Edits to a minibinder against a restriction endonuclease domain-containing protein

The target, from a gammaproteobacterial restriction endonuclease domain-containing protein: MEIDYLVHVVNIPADLMEASKNTNSDLYRTYEIYQLLVKSRLLWKVWYIDEYARVWLEVNLVNEQGESEFHTIALDEGTYLKVRDEPYKVLNELT

The starting minibinder: SYNLSPEEQIEMLQKQLALYEKNMEVVRRQPPGKAYPYQVMTPEDVPKPTRYIPRKLSREEQLERLQEKYQVYRAYLDELMRILQQ

Predicted starting complex, target first:
């Protein structure tokens, strides 16, 4: 996986699903963003890959109060898929 | 699914572009606010196992990020449509 690949998020990690049962959980906001990624079914560009090989997205949205929000979130292995099996050569050339 | 059809990819990219357009409209309608000097934390700047970092951006920074995202995704969509027309 490399920066600038497109991915879509297909699952929510089990620990975030457990956290969703308690709105006071320290992980509740992380769960909310993850849920939005899955339910929106959008294609997100890999924004950053850290020293632990975790994939990070920069997510932008408009909230229920009509305000713009930006978030960065690390993805767990097995919860996202690349859009293609190979690098989309045209996409890489356009960035 | 890893095996998204070209048609599915087009639909998802079009939705993404629509999101960026709406987001830019929302940001443009915000009153000029006080620019908050935020320390933009990278994932390396936070204690493990942090998985989520909110980004607080000024109105101008948000517009810049959204315009860049729009241009990139527009280019992806245009090229994919061109390939399908061959």
């Amino acid at each position: 996986m490399e920066i600038d690949y497109l991915v879509h998020v297909v699952n929510i990690p089990a620990d975030l699903m457990e956290a969703s049962k308690n709105t006071n959980s320290d992980l509740y906001r992380t769960y909310e963003i993850y849920q939005l990624l899955v339910k929106s079914r959008l294609l997100w560009k890999v924004w950053y890959i850290d020293e632990y090989a975790r994939v990070w997205l920069e997510v932008n949205l408009v909230n229920e109060q009509g305000e713009s929000e930006f978030h960065t979130i690390a993805l767990d292995e097995g919860t996202y898929l690349k859009v293609r099996d190979e690098p989309y050569k045209v996409l890489n050339e356009l960035t | 699914s890893y095996n998204l059809s070209p048609e599915e990819q087009i639909e998802m990219l079009q939705k993404q572009l629509a999101l960026y357009e709406k987001n830019m409209e929302v940001v443009r309608r915000q009153p000029p606010g006080k620019a908050y000097p935020y320390q933009v934390m990278t994932p390396e700047d936070v204690p493990k196992p942090t998985r989520y970092i909110p980004r607080k951006l000024s109105r101008e920074e948000q517009l810049e990020r959204l315009q860049e995202k729009y241009q990139v995704y527009r280019a992806y969509l245009d090229e994919l449509m061109r390939i399908l027309q061959q």

All structures and effects on binding described here were computed, and none was tested by experiment.

1. The first variant changed the binder from Y to F at position 2, R to T at position 51 and Y to N at position 73. Binding was predicted to hold. T51 gave up the arginine's salt bridges to target D15 and D76 but kept the backbone hydrogen bond to target A74. N73 lost the tyrosine's hydrogen bonds to the target backbone, and F2 lost contact with target K82. These contacts did not explain the tie, and the starting design remained the current lead.

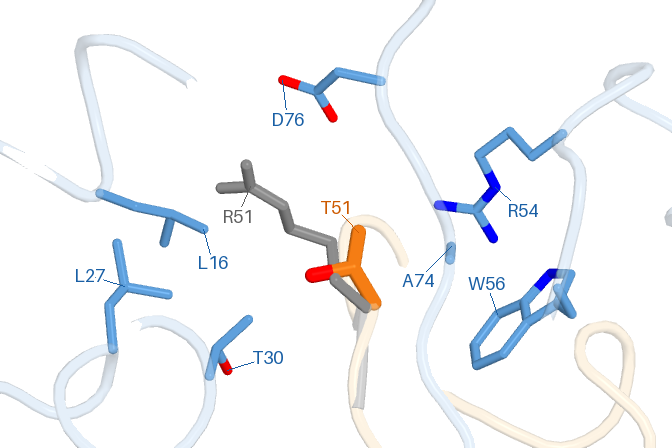
R to T at position 51 near target L16, A74 and D76, with the old side chain gray, the new one orange and target residues blue. Each close-up shows one of several predicted models, with close polar atoms joined by dashes; the text goes by what most predictions agree on, which may be fewer bonds.

2. The next variant combined Q to V at position 16, Q to A at position 30 and L to N at position 66. It was expected to bind about as strongly as the current lead, which stayed. V16 still touched target L42 but had no amide to hydrogen bond with the backbone of target L43. N66 traded nonpolar contact with target N60 and F70 for a hydrogen bond to N60, perhaps offsetting the loss. Binder Q30 had offered little contact to lose.

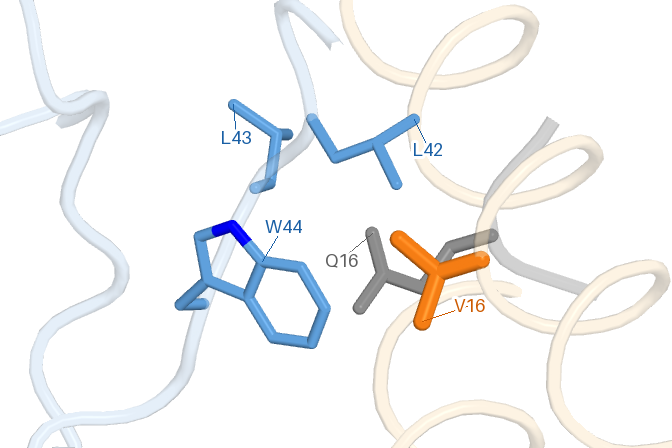
Q to V at position 16, beside target L42, L43 and W44.

3. Then came Y to H at position 52 and V to S at position 72. The prediction was enhanced binding, and this variant became the current lead. On the binder's strand, H52 kept the tyrosine's hydrogen bond to target H71 and added another to target T30, as a compact ring with donor and acceptor nitrogens can. The S72 hydroxyl bonded to target K45, which valine had only grazed. Either edit could have supplied the gain.

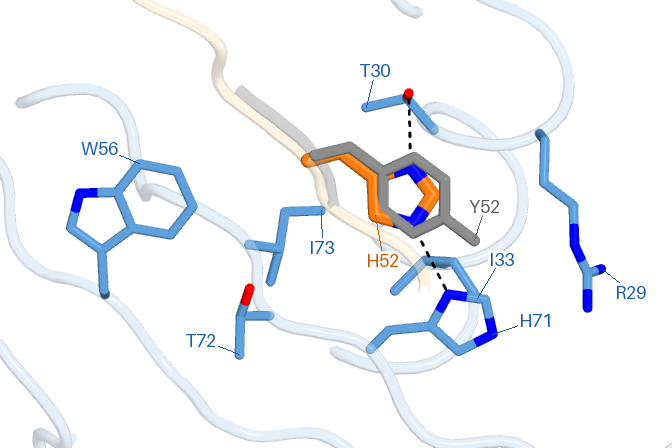
Y to H at position 52, among target R29, T30, I33, H71 and I73.

4. Next to the current lead, a variant with V to I at position 26, R to F at position 55 and E to L at position 79 was predicted to bind worse, and was dropped. F55, in the loop after the strand, added contact with target E58 and H71, while I26 and L79 kept their predecessors' partners. Binder N23 and Q62, however, lost their hydrogen bonds to target S68, which may have outweighed the extra packing.

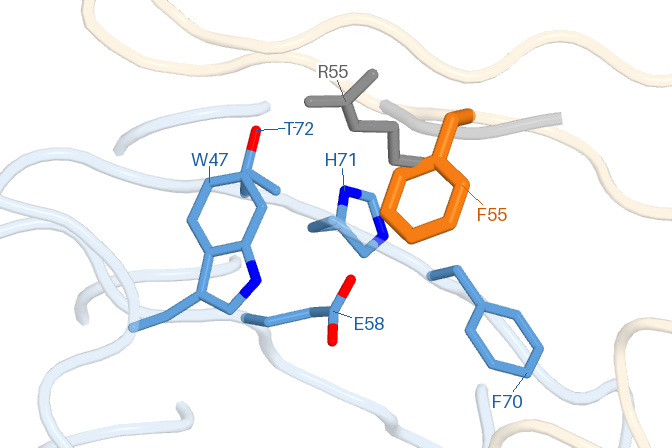
R to F at position 55, near target E58, F70, H71 and T72.

5. With L to I at position 19, H to F at position 52 and L to A at position 66, modeled recognition of the target was poorer, so the current lead stood. I19 settled against target L42. F52 filled the histidine's site but could not hydrogen bond to target T30 or H71, and A66, on the second helix, was too short to reach target F70. Either loss was a plausible cause.

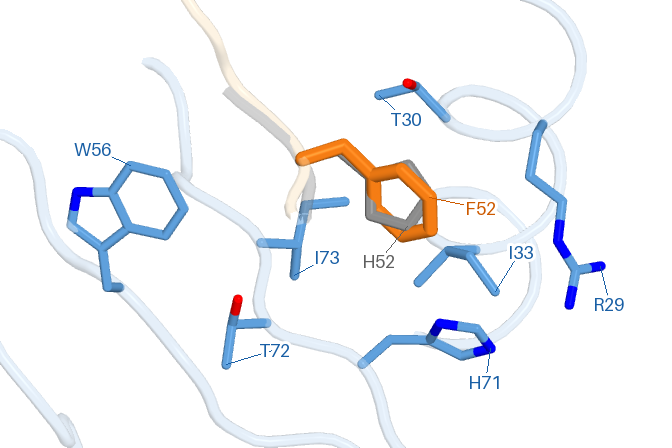
H to F at position 52, among target R29, T30, I33, H71 and I73.

6. A variant with P to K at position 49, T to V at position 50 and R to L at position 55 was compared next. Its computed binding was better, and it became the current lead. K49 let go of target Y52, and V50 kept its backbone hydrogen bond to target R54. L55 lay against target E58, F70, H71 and T72. Phenylalanine had reached the same residues in variant 4, so those contacts alone did not explain the gain.

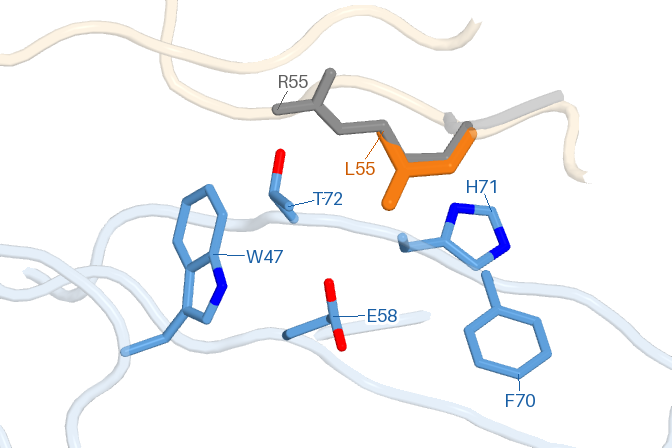
R to L at position 55, near target E58, F70, H71 and T72.

7. The following edits were L to V at position 4 and R to L at position 51. Predicted binding worsened, and neither was kept. V4 preserved the contacts with target H8 and V83. L51 lost the salt bridges to target D15 and D76, along with the backbone bond to target A74. Since threonine had kept that bond in a tied variant, the loop's detachment may have mattered more than the lost charge.

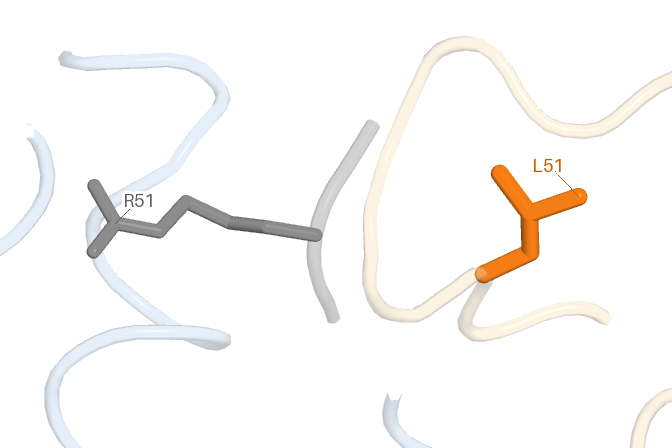
R to L at position 51, with the old binder laid onto the new pose and no target residue near enough to draw.

8. The variant with Q to A at position 30 and S to V at position 72 was expected to bind less strongly than the current lead, and was set aside. V72 kept a backbone hydrogen bond to target Y88 and added packing there, but binder S1 and N3 lost backbone bonds to target D85 and V83. Because A30 had been tolerated in variant 2, suspicion fell on position 72, though its own contacts showed no penalty.

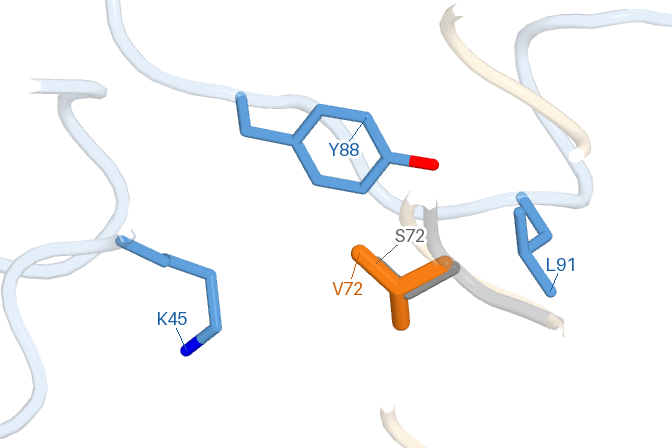
S to V at position 72, near target K45, Y88 and L91.

9. Then came E to K at position 44 and Y to H at position 73. The prediction was stronger binding, making this the current lead. K44, like the glutamate, only brushed target Y48. The smaller H73 retained the hydrogen bond to the backbone of target L43 but shed the tyrosine's other contacts. Meanwhile binder K15 gained a backbone partner in target S40 and contact with target L42, so the first helix may have seated better.

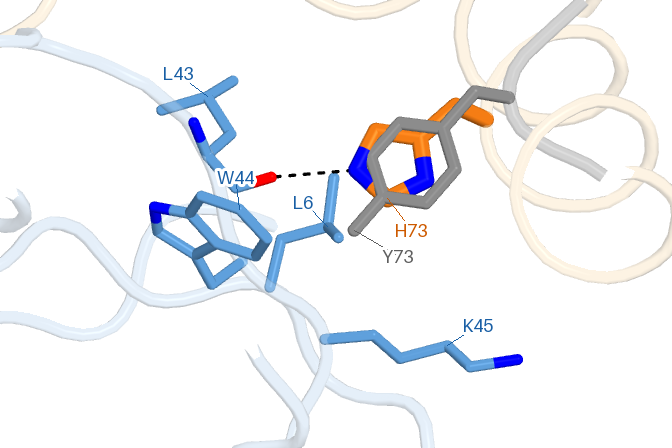
Y to H at position 73, near target L6, L43, W44 and K45.

10. Next to the current lead, a variant with Q to V at position 9, H to E at position 52 and H to L at position 73 was predicted to bind far worse, and was discarded. V9 no longer reached target L43, and nonpolar L73 lost the hydrogen bond to that residue's backbone. E52 still bonded to target H71 but lost the bond to target T30 and contact with target R29. The cost could not be assigned to any one edit.

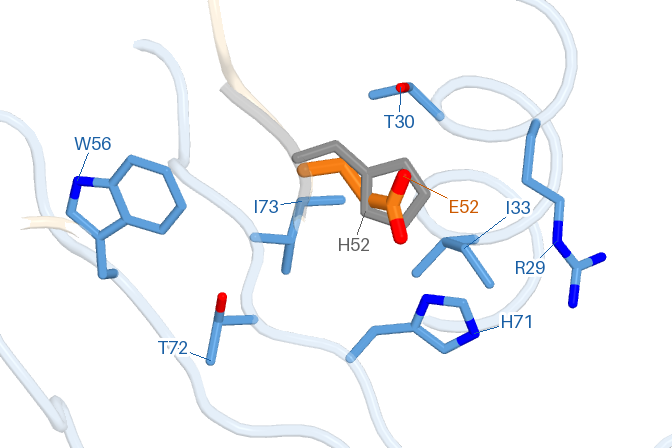
H to E at position 52, among target R29, T30, I33, H71 and I73.

11. With V to N at position 40 and Q to D at position 71, modeled recognition was about equal to that of the current lead, which stayed. Neither position engaged the target before or after, which probably explained the tolerance.

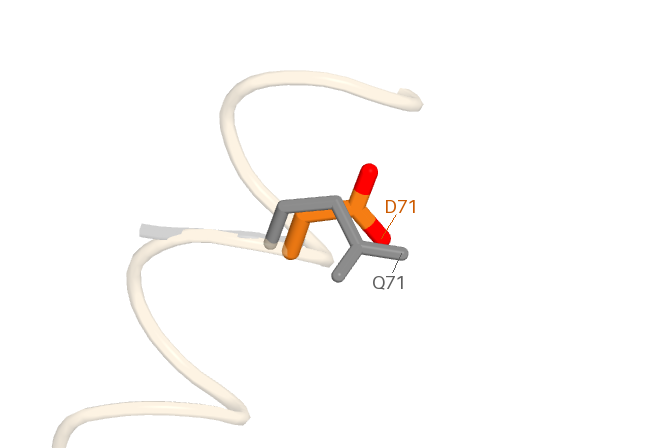
Q to D at position 71, with no target residue near enough to draw.

12. A variant with K to R at position 48, Y to F at position 76 and E to A at position 79 followed. Its computed binding was roughly equivalent, and it was not adopted. R48 preserved the contacts with target Y52 and R54. On the second helix, F76 added target L91, and A79 met target L91 and T95. The extra nonpolar contact brought no evident benefit.

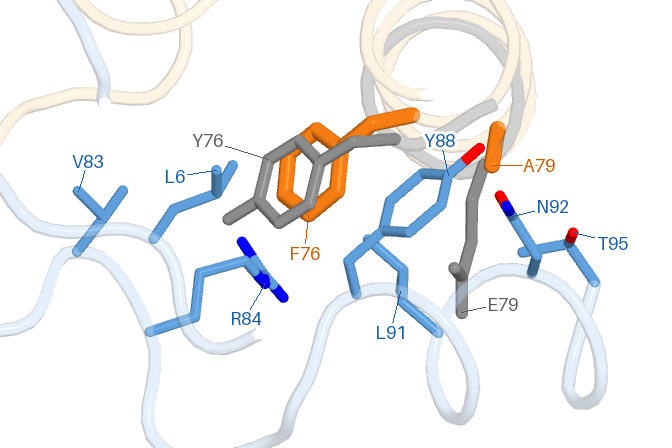
Y to F at position 76 and E to A at position 79, near target L6, R84, Y88, L91 and T95.

13. The next edits were K to A at position 15 and P to Y at position 54. Predicted binding held, leaving the current lead in place. A15 lost the lysine's bond to the backbone of target S40, while the larger Y54 extended past target H71 to E69. Gains and losses may have balanced.

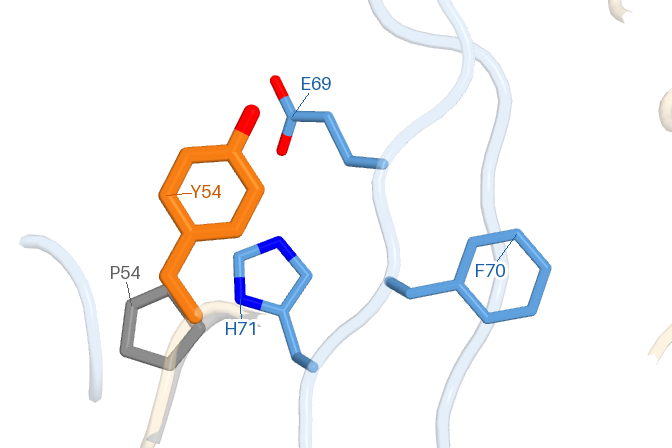
P to Y at position 54, beside target E69, F70 and H71.

14. The variant with P to G at position 47 and Q to D at position 71 was expected to bind about as strongly as the current lead, and was not kept. Glycine, which frees the backbone, made a hydrogen bond to target R54 without apparent reward. D71 again stayed clear of the target.

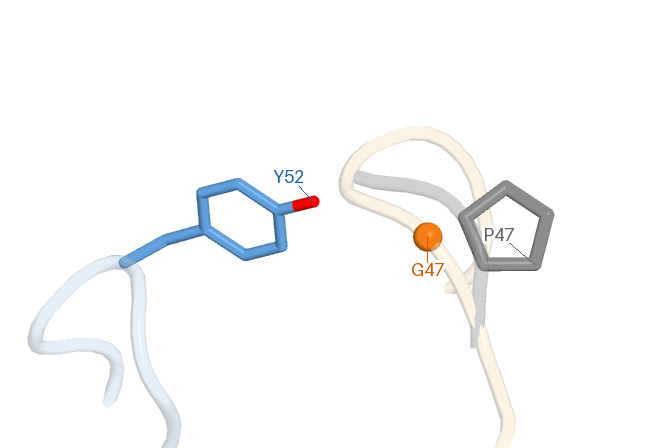
P to G at position 47, near target Y52.

15. Then came L to D at position 4, P to I at position 6 and L to M at position 13. The prediction was reduced binding, so the current lead stood. M13 kept contact with target L43, and position 6 remained off the interface. The short, charged D4 lost leucine's packing against target H8, the likeliest cause, and binder M12 also slipped off target L42.

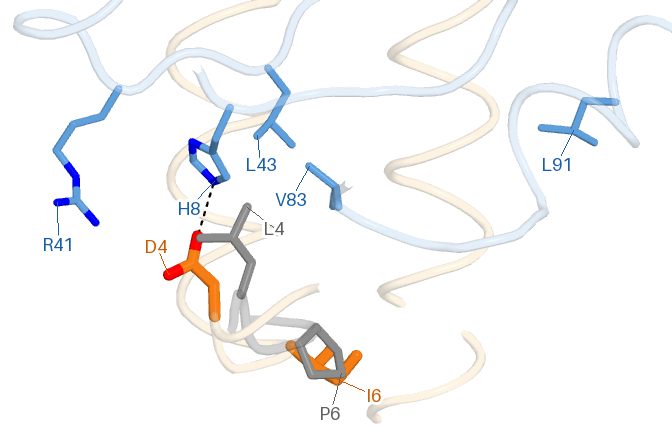
L to D at position 4 and P to I at position 6, with target H8, R41, L43, V83 and L91.

16. Next to the current lead, a variant with K to R at position 22 and Q to D at position 71 was predicted to bind about equally well, and was not adopted. Neither helical position had a lasting target partner with either side chain.

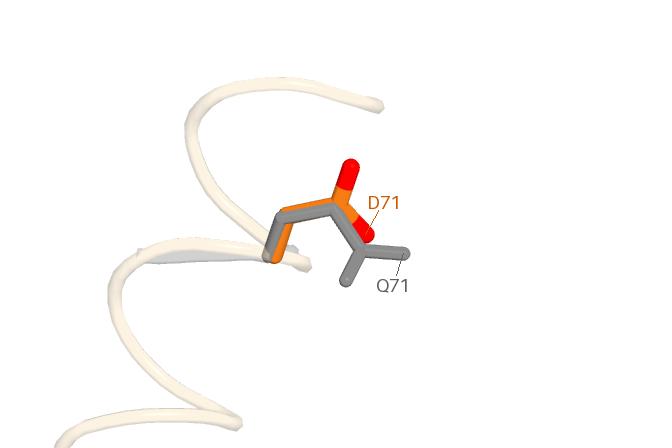
Q to D at position 71, with no target residue within drawing distance.

17. With V to A at position 46 and P to Y at position 54, modeled recognition was essentially unchanged, and the current lead stayed. Position 46 only skimmed the target either way. Y54 now hydrogen bonded to target E69, but again the tyrosine brought no clear advantage.

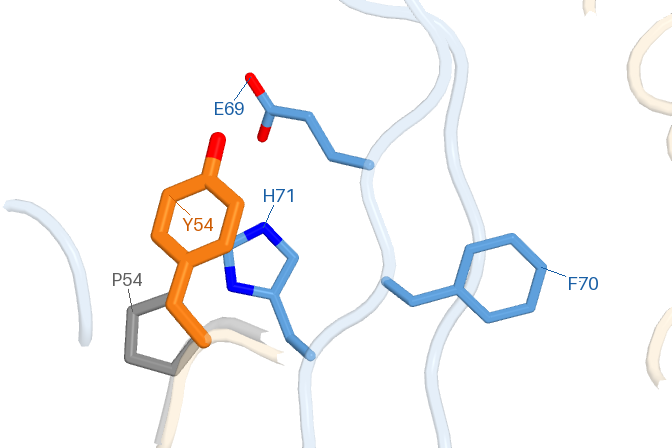
P to Y at position 54, with target E69, F70 and H71.

18. A variant with Q to V at position 9, Q to L at position 16 and I to R at position 83 was compared next. Its computed binding was far worse, and it was dropped. V9 lost target V83, and L16 lost the hydrogen bond to the backbone of target L43. R83 exchanged packing against target Y88 for a salt bridge to target E86. Binder L4 and K15 also lost their partners, suggesting that the first helix had loosened. Both large declines included V9, although it was never tried alone.

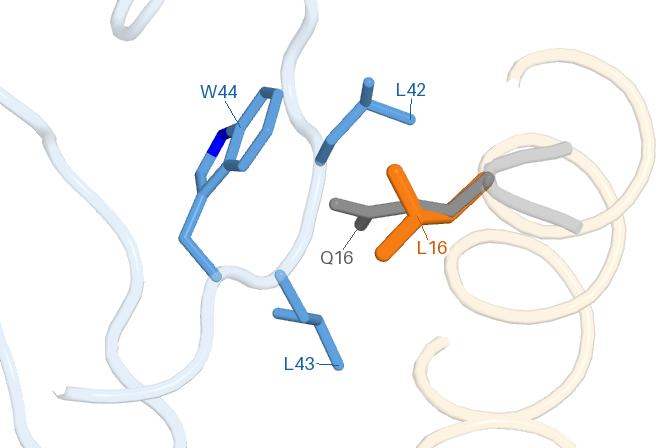
Q to L at position 16, beside target L42, L43 and W44.

The best design was variant 9, predicted to bind far better than the start. It carried H52 and S72 from variant 3, K49, V50 and L55 from variant 6, and its own K44 and H73.

Its sequence: SYNLSPEEQIEMLQKQLALYEKNMEVVRRQPPGKAYPYQVMTPKDVPKKVRHIPLKLSREEQLERLQEKYQSHRAYLDELMRILQQ

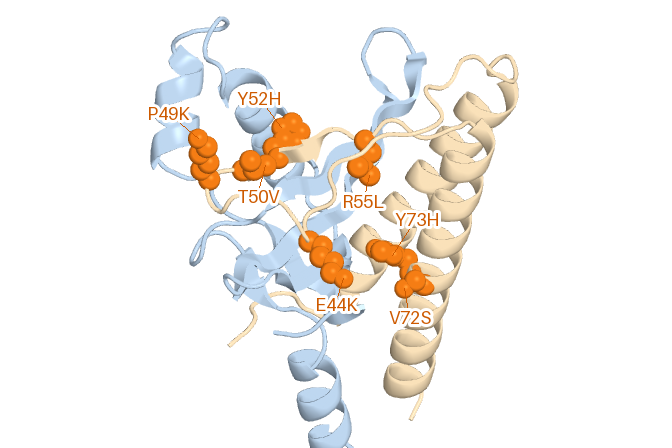
The final complex, with the target pale blue, the binder pale orange and the side chains that differ from the start shown as orange spheres.

The predictions favored a binder whose residues 51 to 55 paired by backbone hydrogen bonds with target F70, T72 and A74. Within that stretch they favored histidine at 52, bonding to target T30 and H71, and leucine at 55 against target F70. Binder R51 complemented target D15 and D76, though a variant with threonine there tied.

On the helices, the favored design placed nonpolar M12 and L13 at the target's L42 and L43 loop, with Q9 alongside and Q16 and H73 bonding to its backbone. Binder L4 rested on target H8, L66 on target F70, and Y76 and I83 on target Y88, while R65 and K69 paired with target E58. Serine was preferred to valine at binder position 72.

Every variant combined edits, so the cautions remained inferences. The predictions argued against V9, D4, L51 and F or E at 52, and less clearly against L16, F55, A66, L73 and R83. Binder positions 22, 40 and 71 tolerated the changes tried, and extra contacts at 47, 54, 76 and 79 brought no predicted gain.